The target was a lipocalin-like domain-containing protein from Steroidobacteraceae.

Target sequence: MLKRTFCIVLMGCIAALGAGADEVSGLSGTYKSVSERSNDIAQAIDKAVEKMNFIKRPIARGRLSRTNFAYKEIRIELGASEAVITYDTQAAIRMPLSGESIKWKRADGEVFDVSARLEGGKLIQTYKAEDGTRVNSFSKDANGTLLLNVEVSSEQLPQPVKYMLEYRPAS

Starting minibinder sequence: SLSPEERQKLYEQRLYLIRAPYESMKAEGSMNDEQRATFERLLKAAAEGDIDRFEEVLREAEAMP

Structure prediction before any mutation:
Amino acid sequence: MLKRTFCIVLMGCIAALGAGADEVSGLSGTYKSVSERSNDIAQAIDKAVEKMNFIKRPIARGRLSRTNFAYKEIRIELGASEAVITYDTQAAIRMPLSGESIKWKRADGEVFDVSARLEGGKLIQTYKAEDGTRVNSFSKDANGTLLLNVEVSSEQLPQPVKYMLEYRPAS
Amino acid sequence: SLSPEERQKLYEQRLYLIRAPYESMKAEGSMNDEQRATFERLLKAAAEGDIDRFEEVLREAEAMP
Repeated sequence: MLKRTFCIVLMGCIAALGAGADEVSGLSGTYKSVSERSNDIAQAIDKAVEKMNFIKRPIARGRLSRTNFAYKEIRIELGASEAVITYDTQAAIRMPLSGESIKWKRADGEVFDVSARLEGGKLIQTYKAEDGTRVNSFSKDANGTLLLNVEVSSEQLPQPVKYMLEYRPAS
Repeated sequence: SLSPEERQKLYEQRLYLIRAPYESMKAEGSMNDEQRATFERLLKAAAEGDIDRFEEVLREAEAMP
């Protein structure tokens, strides 16, 4: 009785007050870009292609620059079995948290297998195509800052493109 | 399947992805004469649809600094 009452009261107080805390303590939210605290994507691309020959390097740089940019706004809706991510005004991407892939078509017509998983407090979104893989890793620091770590890899790249973008919660 | 017009548009878009970097590097003067000539041979092979020649030029570029 006393142990059950203590656990229920403590959990009840946290749960009763924590309905809002659960909503703000997770990754769910709307976030705005903080460009001054984010990595320079062009520099990350330059590093990834720097060891390619003089023909392949500028071609790869151009292709990577068209598909790697900082979204102005990211919305994350994280449920029990599903993650939904919306980049800017694009259509929401709905992914089972089981790790099952969905088919997703980029604006240029390229089709990806897209999946999501939770790991160590991070939401990890993976885009897989024939010629490469992109991993978006979302995490949140103690101040509520959203960190997006991006890695783009391919057998045709000597090094992956790697950069971090910082986002703040929208007011 | 793609129509002949859609296939032509895709080919032109892919050729542009090669030509645009070439034109930028040429304007900047960031290629020596040998590099420029090699890149121009690559562009010619791409424009002609000569896959064997295109790959040959890429192999030659691997041996260059």

All structures and binding changes described here were computed, not measured.

The first mutant changed binder glutamine 35 to phenylalanine in helix 2, where the glutamine lay against target Phe54. Against the running best, still the starting design, it lost on predicted affinity. No reliable pose emerged to explain why.

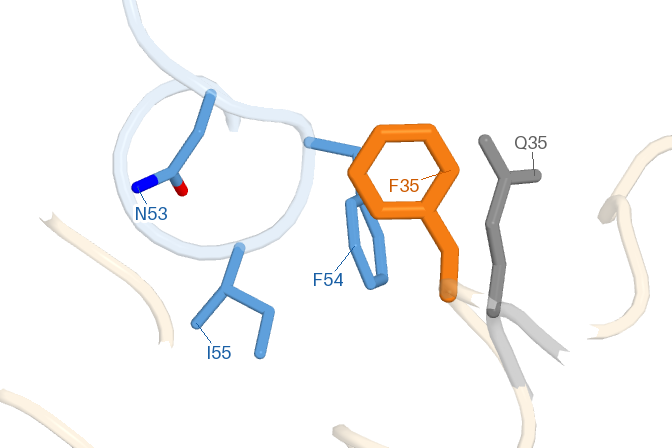
Glutamine 35 to phenylalanine on the earlier pose, with the old side chain gray, the new one orange, and target Asn53, Phe54 and Ile55 blue. In every panel, a dashed line is a polar contact in that particular model; the text counts only contacts that most of the models share.

Binder glutamine 35 to isoleucine was paired with threonine 38 to phenylalanine, replacing two helix 2 contacts with target Phe54. The pair was predicted to reduce affinity. Its placement was uncertain, and neither replacement could be blamed alone.

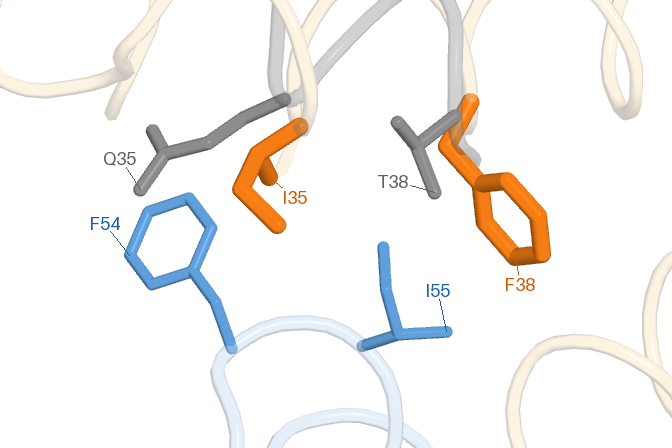
Glutamine 35 to isoleucine and threonine 38 to phenylalanine, with target Phe54 and Ile55.

In binder helix 3, alanine 61 to leucine enlarged a side chain touching target Ile55. The modelled mutant associated less readily than the running best. It had no dependable pose, but leucine may have been too bulky here.

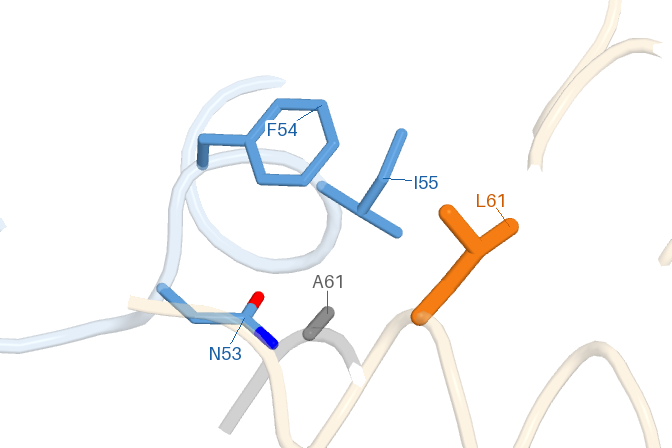
Alanine 61 to leucine, with target Asn53, Phe54 and Ile55.

Binder leucine 42 to tryptophan, in helix 2, came with methionine 64 to tryptophan, in the terminal loop. The old residues touched target Ile55 and Phe54, respectively. The computed binding verdict was unfavorable. With the pose unresolved, crowding by the large rings was only a guess.

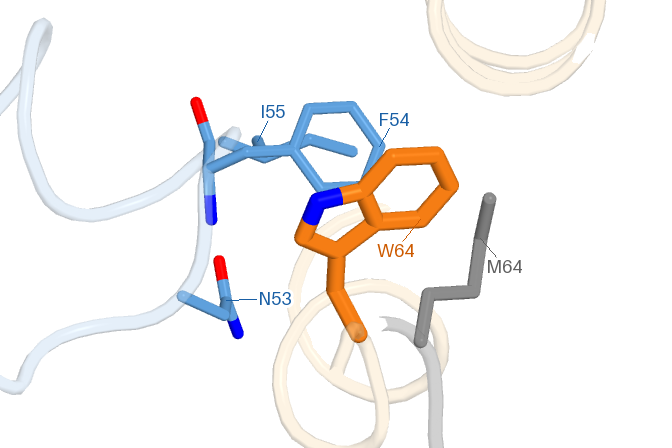
Methionine 64 to tryptophan on the earlier pose, with target Asn53, Phe54 and Ile55.

Binder glutamate 62 to methionine removed a helix 3 carboxylate. The glutamate had hydrogen-bonded to target Asn53 and formed a salt bridge with target Lys56. Predicted binding improved greatly, and this mutant became the running best. In a shifted pose, Met62 leaned on Lys56, and the backbones of binder residues 61 and 62 hydrogen-bonded to Asn53. Binder Ile18 reached target Ile55 and binder Leu58 reached target Ile59, while binder Leu17 left target Arg66. Nonpolar packing around this target helix was probably worth more than the charge pair.

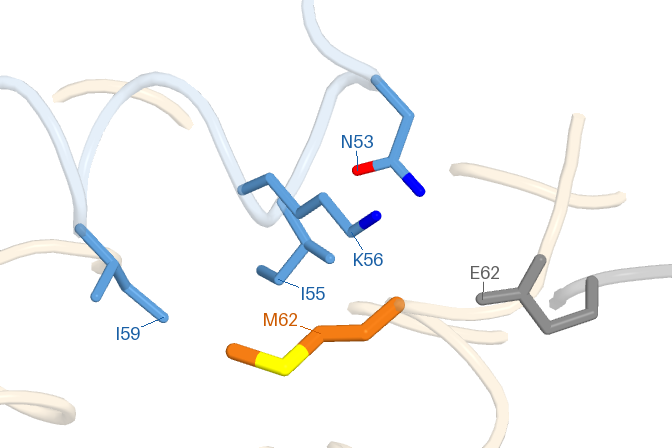
Glutamate 62 to methionine, with the old binder overlaid on the new pose beside target Asn53, Ile55, Lys56 and Ile59.

Binder glutamine 35 to isoleucine was combined with methionine 64 to alanine. Both old residues touched target Phe54, and the Met64 backbone hydrogen-bonded to target Asn53. With this pair, affinity was expected to fall sharply. No pose was trustworthy, though alanine plausibly left Phe54 less covered.

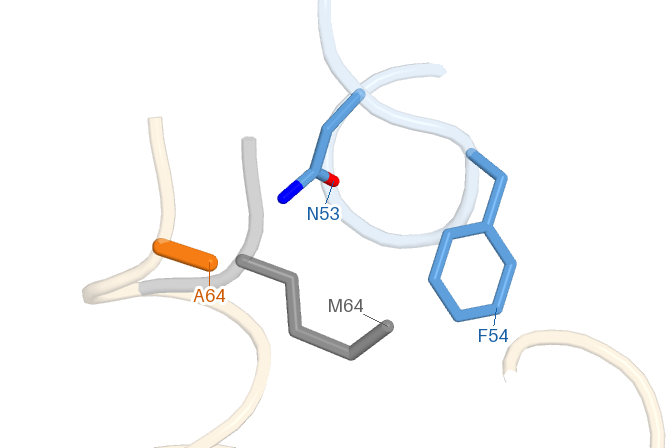
Methionine 64 to alanine on the earlier pose, with target Asn53 and Phe54.

Binder proline 21 to leucine, in helix 1, and glutamine 35 to tyrosine replaced contacts with target Pro58 and Phe54, respectively. Against the running best, the mutant lost heavily on predicted affinity. Both side chains grew, but no reliable structure showed whether either caused crowding.

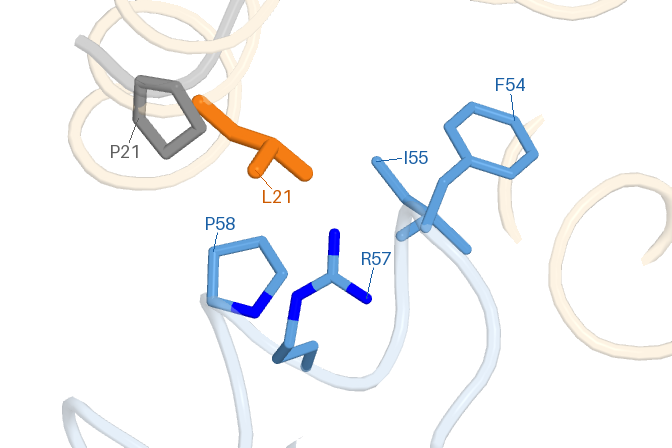
Proline 21 to leucine on the earlier pose, with target Phe54, Ile55, Arg57 and Pro58.

Binder alanine 20 to glycine accompanied alanine 61 to glycine. Ala20, in helix 1, had no lasting target contact, whereas Ala61 touched target Ile55 and hydrogen-bonded to target Asn53 through its backbone. The pair was predicted to reduce affinity greatly. The pose was uncertain, and two flexible glycines may have loosened the helices.

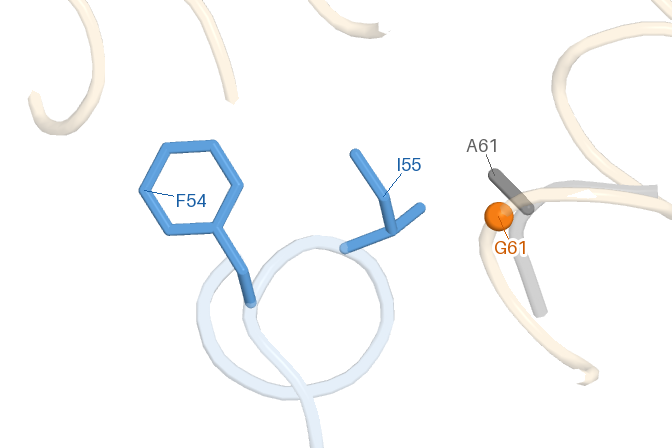
Alanine 61 to glycine, with target Phe54 and Ile55.

Binder proline 21 to serine altered a residue resting on target Pro58. The modelled mutant associated more readily and became the running best. Ser21 kept that contact, and binder Met62 gained one with target Ile55. Serine may have relieved proline's strain on helix 1 while staying small enough to fit.

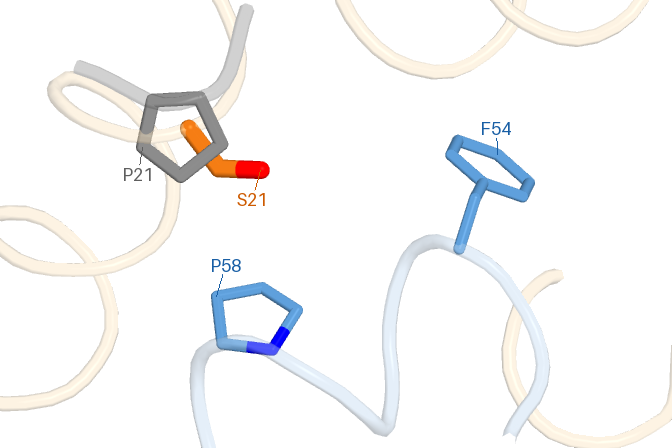
Proline 21 to serine, with target Phe54 and Pro58.

Binder serine 21 to methionine lengthened that same neighbor of target Pro58. The computed verdict was strongly unfavorable. Met21 still touched Pro58, so the contacts did not explain the loss, although it suggested a preference for small residues.

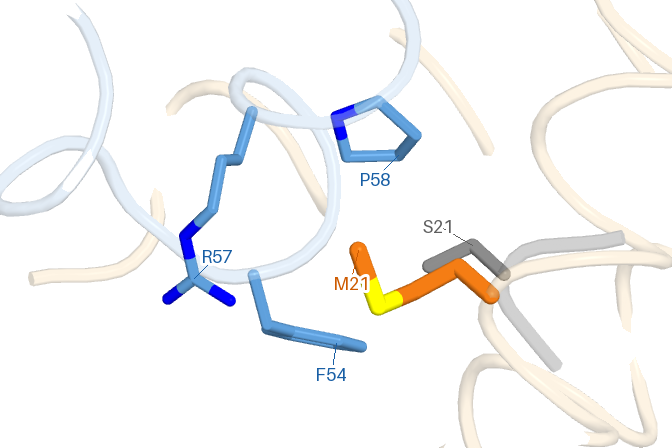
Serine 21 to methionine, with target Phe54, Arg57 and Pro58.

Binder leucine 17 to alanine, in helix 1, was joined by alanine 61 to glycine. Leu17 had been touching target Gly62, and Ala61 target Ile55 and Asn53. Predicted binding improved, and both replacements entered the running best. Ala17 settled against target Pro58, while Gly61 kept the backbone bond to Asn53 but left Ile55. Binder Gln13 gained packing and a hydrogen bond with target Arg66, and binder Thr38 took over from Leu42 against Ile55. The smaller residues perhaps let the helices seat differently, but neither earned the credit alone.

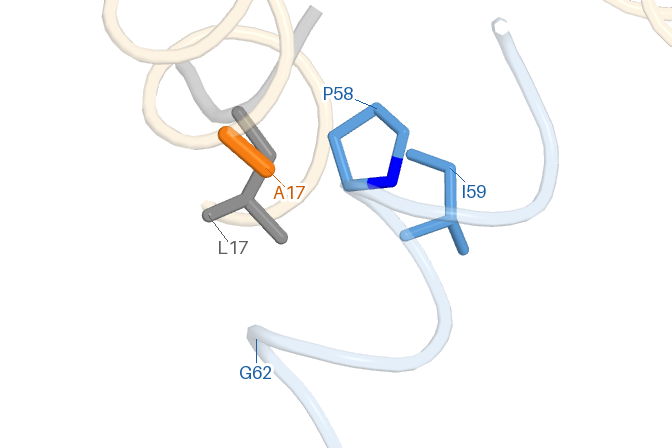
Leucine 17 to alanine, with target Pro58, Ile59 and Gly62.

Binder methionine 64 to tryptophan was then tried alone, at the residue contacting target Phe54 and Asn53. Affinity was expected to fall steeply. The binder adopted a different pose, with Trp64 against target Ala60, Leu64 and Leu157 and hydrogen-bonded to target Arg106, Asp131 and Ser154. These contacts apparently did not make up for the original arrangement.

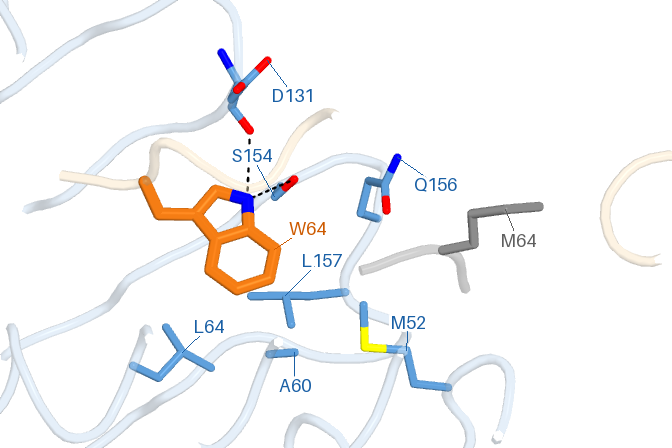
Methionine 64 to tryptophan, with the old binder overlaid on the new pose near target Ala60, Leu64, Asp131, Ser154 and Leu157.

Binder serine 21 to valine came with methionine 62 to asparagine. Ser21 touched target Pro58, and Met62 spanned target Ile55, Lys56 and Ile59. Against the running best, the mutant lost badly on predicted affinity. No pose was convincing. Branched valine may have fitted poorly, or short, polar asparagine may have failed to cover the isoleucines.

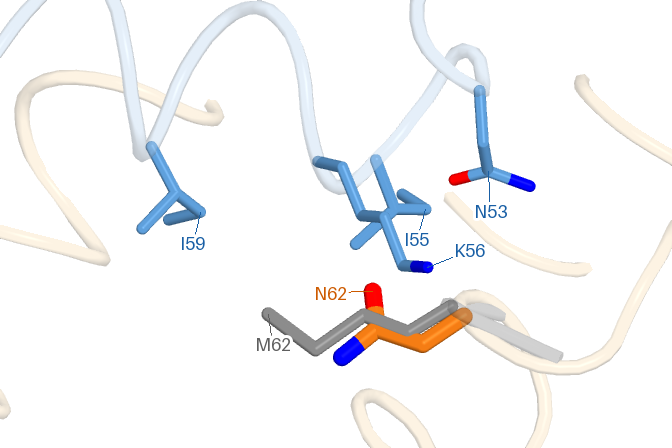
Methionine 62 to asparagine on the earlier pose, with target Asn53, Ile55, Lys56 and Ile59.

Binder isoleucine 18 to alanine trimmed a helix 1 residue lying against target Ile55 and Ile59. It was predicted to reduce affinity. Ala18 made no persistent contact, and binder Met62 lost Ile59, although binder Leu58 gained it. Alanine was probably too short for this hydrophobic patch.

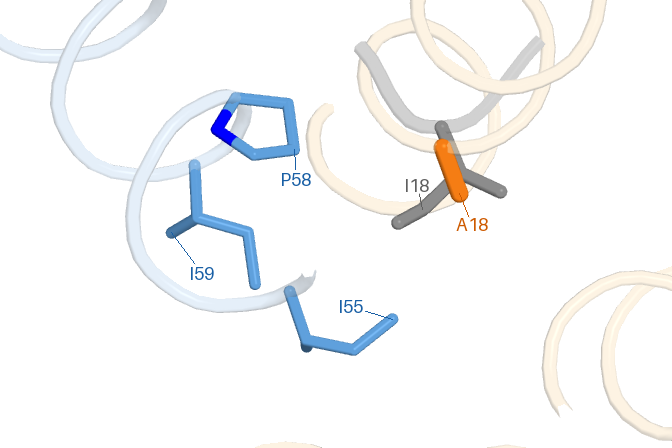
Isoleucine 18 to alanine, with target Ile55, Pro58 and Ile59.

Binder glutamine 13 to tyrosine, in helix 1, was paired with methionine 62 to leucine. Gln13 had hydrogen-bonded to target Arg66, and Met62 covered target Ile55, Lys56 and Ile59. The modelled mutant associated less readily. Tyr13 hydrogen-bonded to the target backbone at Ile59 and Arg63 and touched target Ile59 and Gly62. However, Leu62 missed Ile59, binder Ile18 lost both target isoleucines, and binder Thr38 lost Ile55. The lost packing may have outweighed the new bonds.

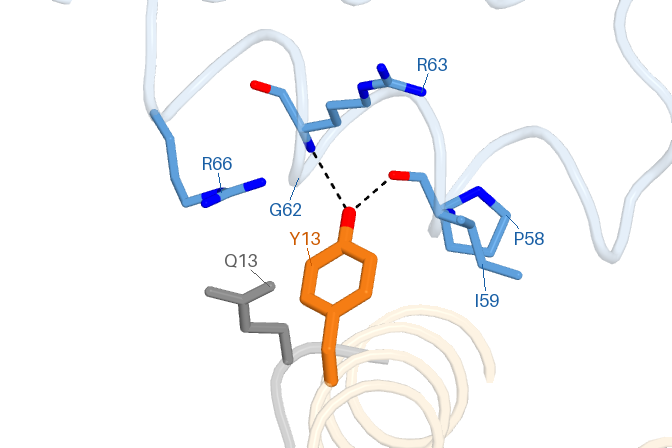
Glutamine 13 to tyrosine, with target Ile59, Gly62, Arg63 and Arg66.

Binder alanine 17 to glycine accompanied threonine 38 to valine. Ala17 touched target Pro58, and Thr38 target Phe54 and Ile55. The computed verdict was about neutral, and the running best stayed. Valine, shaped much like threonine, kept both contacts. Gly17 only grazed Pro58 and binder Ile18 lost target Ile59, at little apparent net cost.

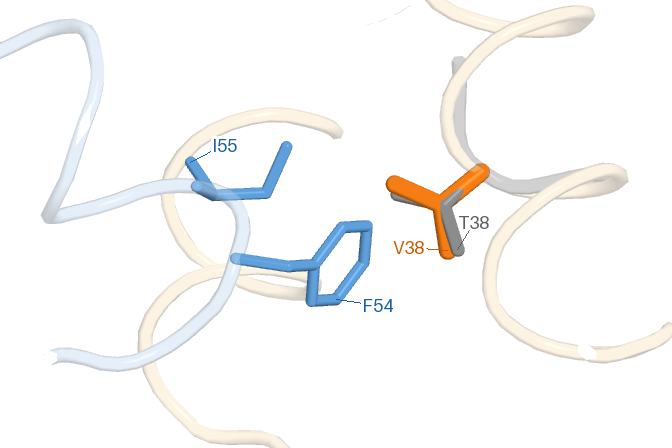
Threonine 38 to valine, with target Phe54 and Ile55.

Binder phenylalanine 39 to isoleucine, in helix 2, came with methionine 62 to leucine. Phe39 touched target Phe54 and Ile55, and Met62 target Ile55, Lys56 and Ile59. Predicted binding weakened. Ile39 kept only Phe54, and Leu62 missed Ile59. Binder Gln13 lost its hydrogen bond to target Arg66, while binder Ala17 and Ile18 left target Pro58 and Ile55, respectively. Shorter reach at either replaced position could have contributed.

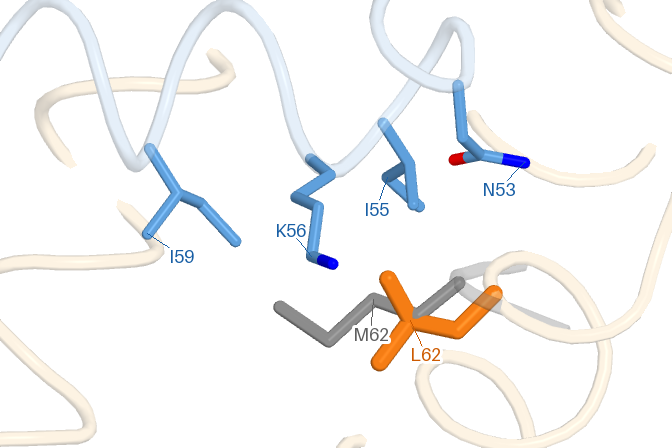
Methionine 62 to leucine in the double mutant, with target Asn53, Ile55, Lys56 and Ile59.

Binder methionine 62 to leucine was next made alone, facing target Ile55, Lys56 and Ile59. Affinity was expected to fall. Leu62 again missed Ile59, which binder Leu58 picked up. Binder Ile18 lost both target isoleucines and binder Thr38 lost Ile55, so those losses did not require Tyr13. Methionine's long, unbranched chain seemed to matter beyond its hydrophobicity.

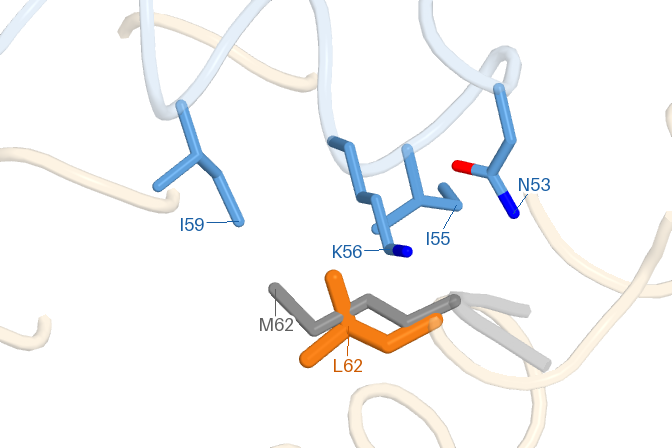
Methionine 62 to leucine alone, with target Asn53, Ile55, Lys56 and Ile59.

Binder proline 65 to aspartate changed the terminal residue, which only brushed target Asn53. Against the running best, it roughly tied on predicted affinity and was not kept. Asp65 made no stable contact, suggesting that this position contributed little.

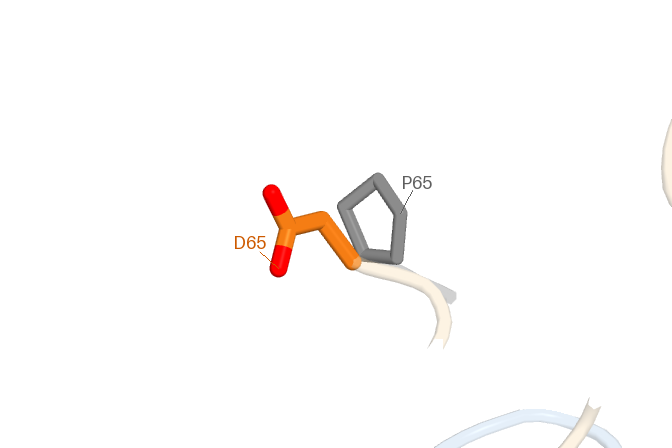
Proline 65 to aspartate, with no target residue close enough to draw.

The best design overall carried leucine 17 to alanine, proline 21 to serine, alanine 61 to glycine and glutamate 62 to methionine. It was predicted to bind far better than the start, with a confidently modelled interface.

Final sequence: SLSPEERQKLYEQRLYAIRASYESMKAEGSMNDEQRATFERLLKAAAEGDIDRFEEVLREGMAMP

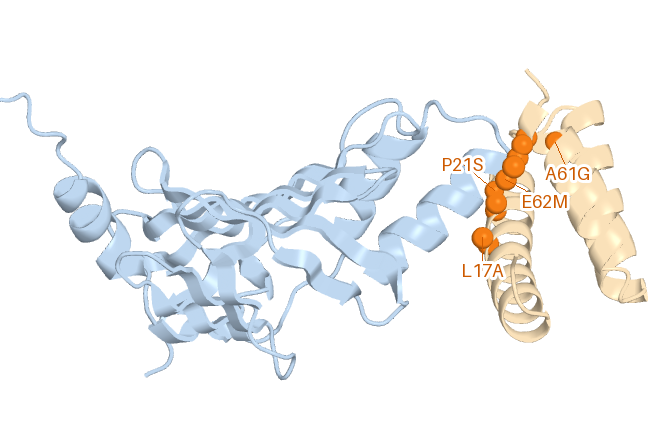
The final complex, with the target pale blue, the binder pale orange and side chains differing from the start as orange spheres.

The predictions favored a mostly nonpolar grip on target Phe54, Ile55, Pro58 and Ile59. On the binder, single replacements supported flexible methionine at 62 over glutamate or leucine, a substantial hydrophobic residue at 18, and small serine at 21 against Pro58. Small Ala17 and Gly61 were favored as a pair. Binder Gln35, Thr38, Phe39 and Met64 surrounded Phe54, with valine tolerated at 38 in a double mutant. Hydrogen bonds linked the binder backbone at 61 and 64 to target Asn53, and binder Gln13 to target Arg66.

The predictions argued against binder methionine at 21, leucine at 61, phenylalanine at 35, tryptophan at 64, and glycines at 20 and 61 together. Side chains of suitable reach and shape fared better than added bulk.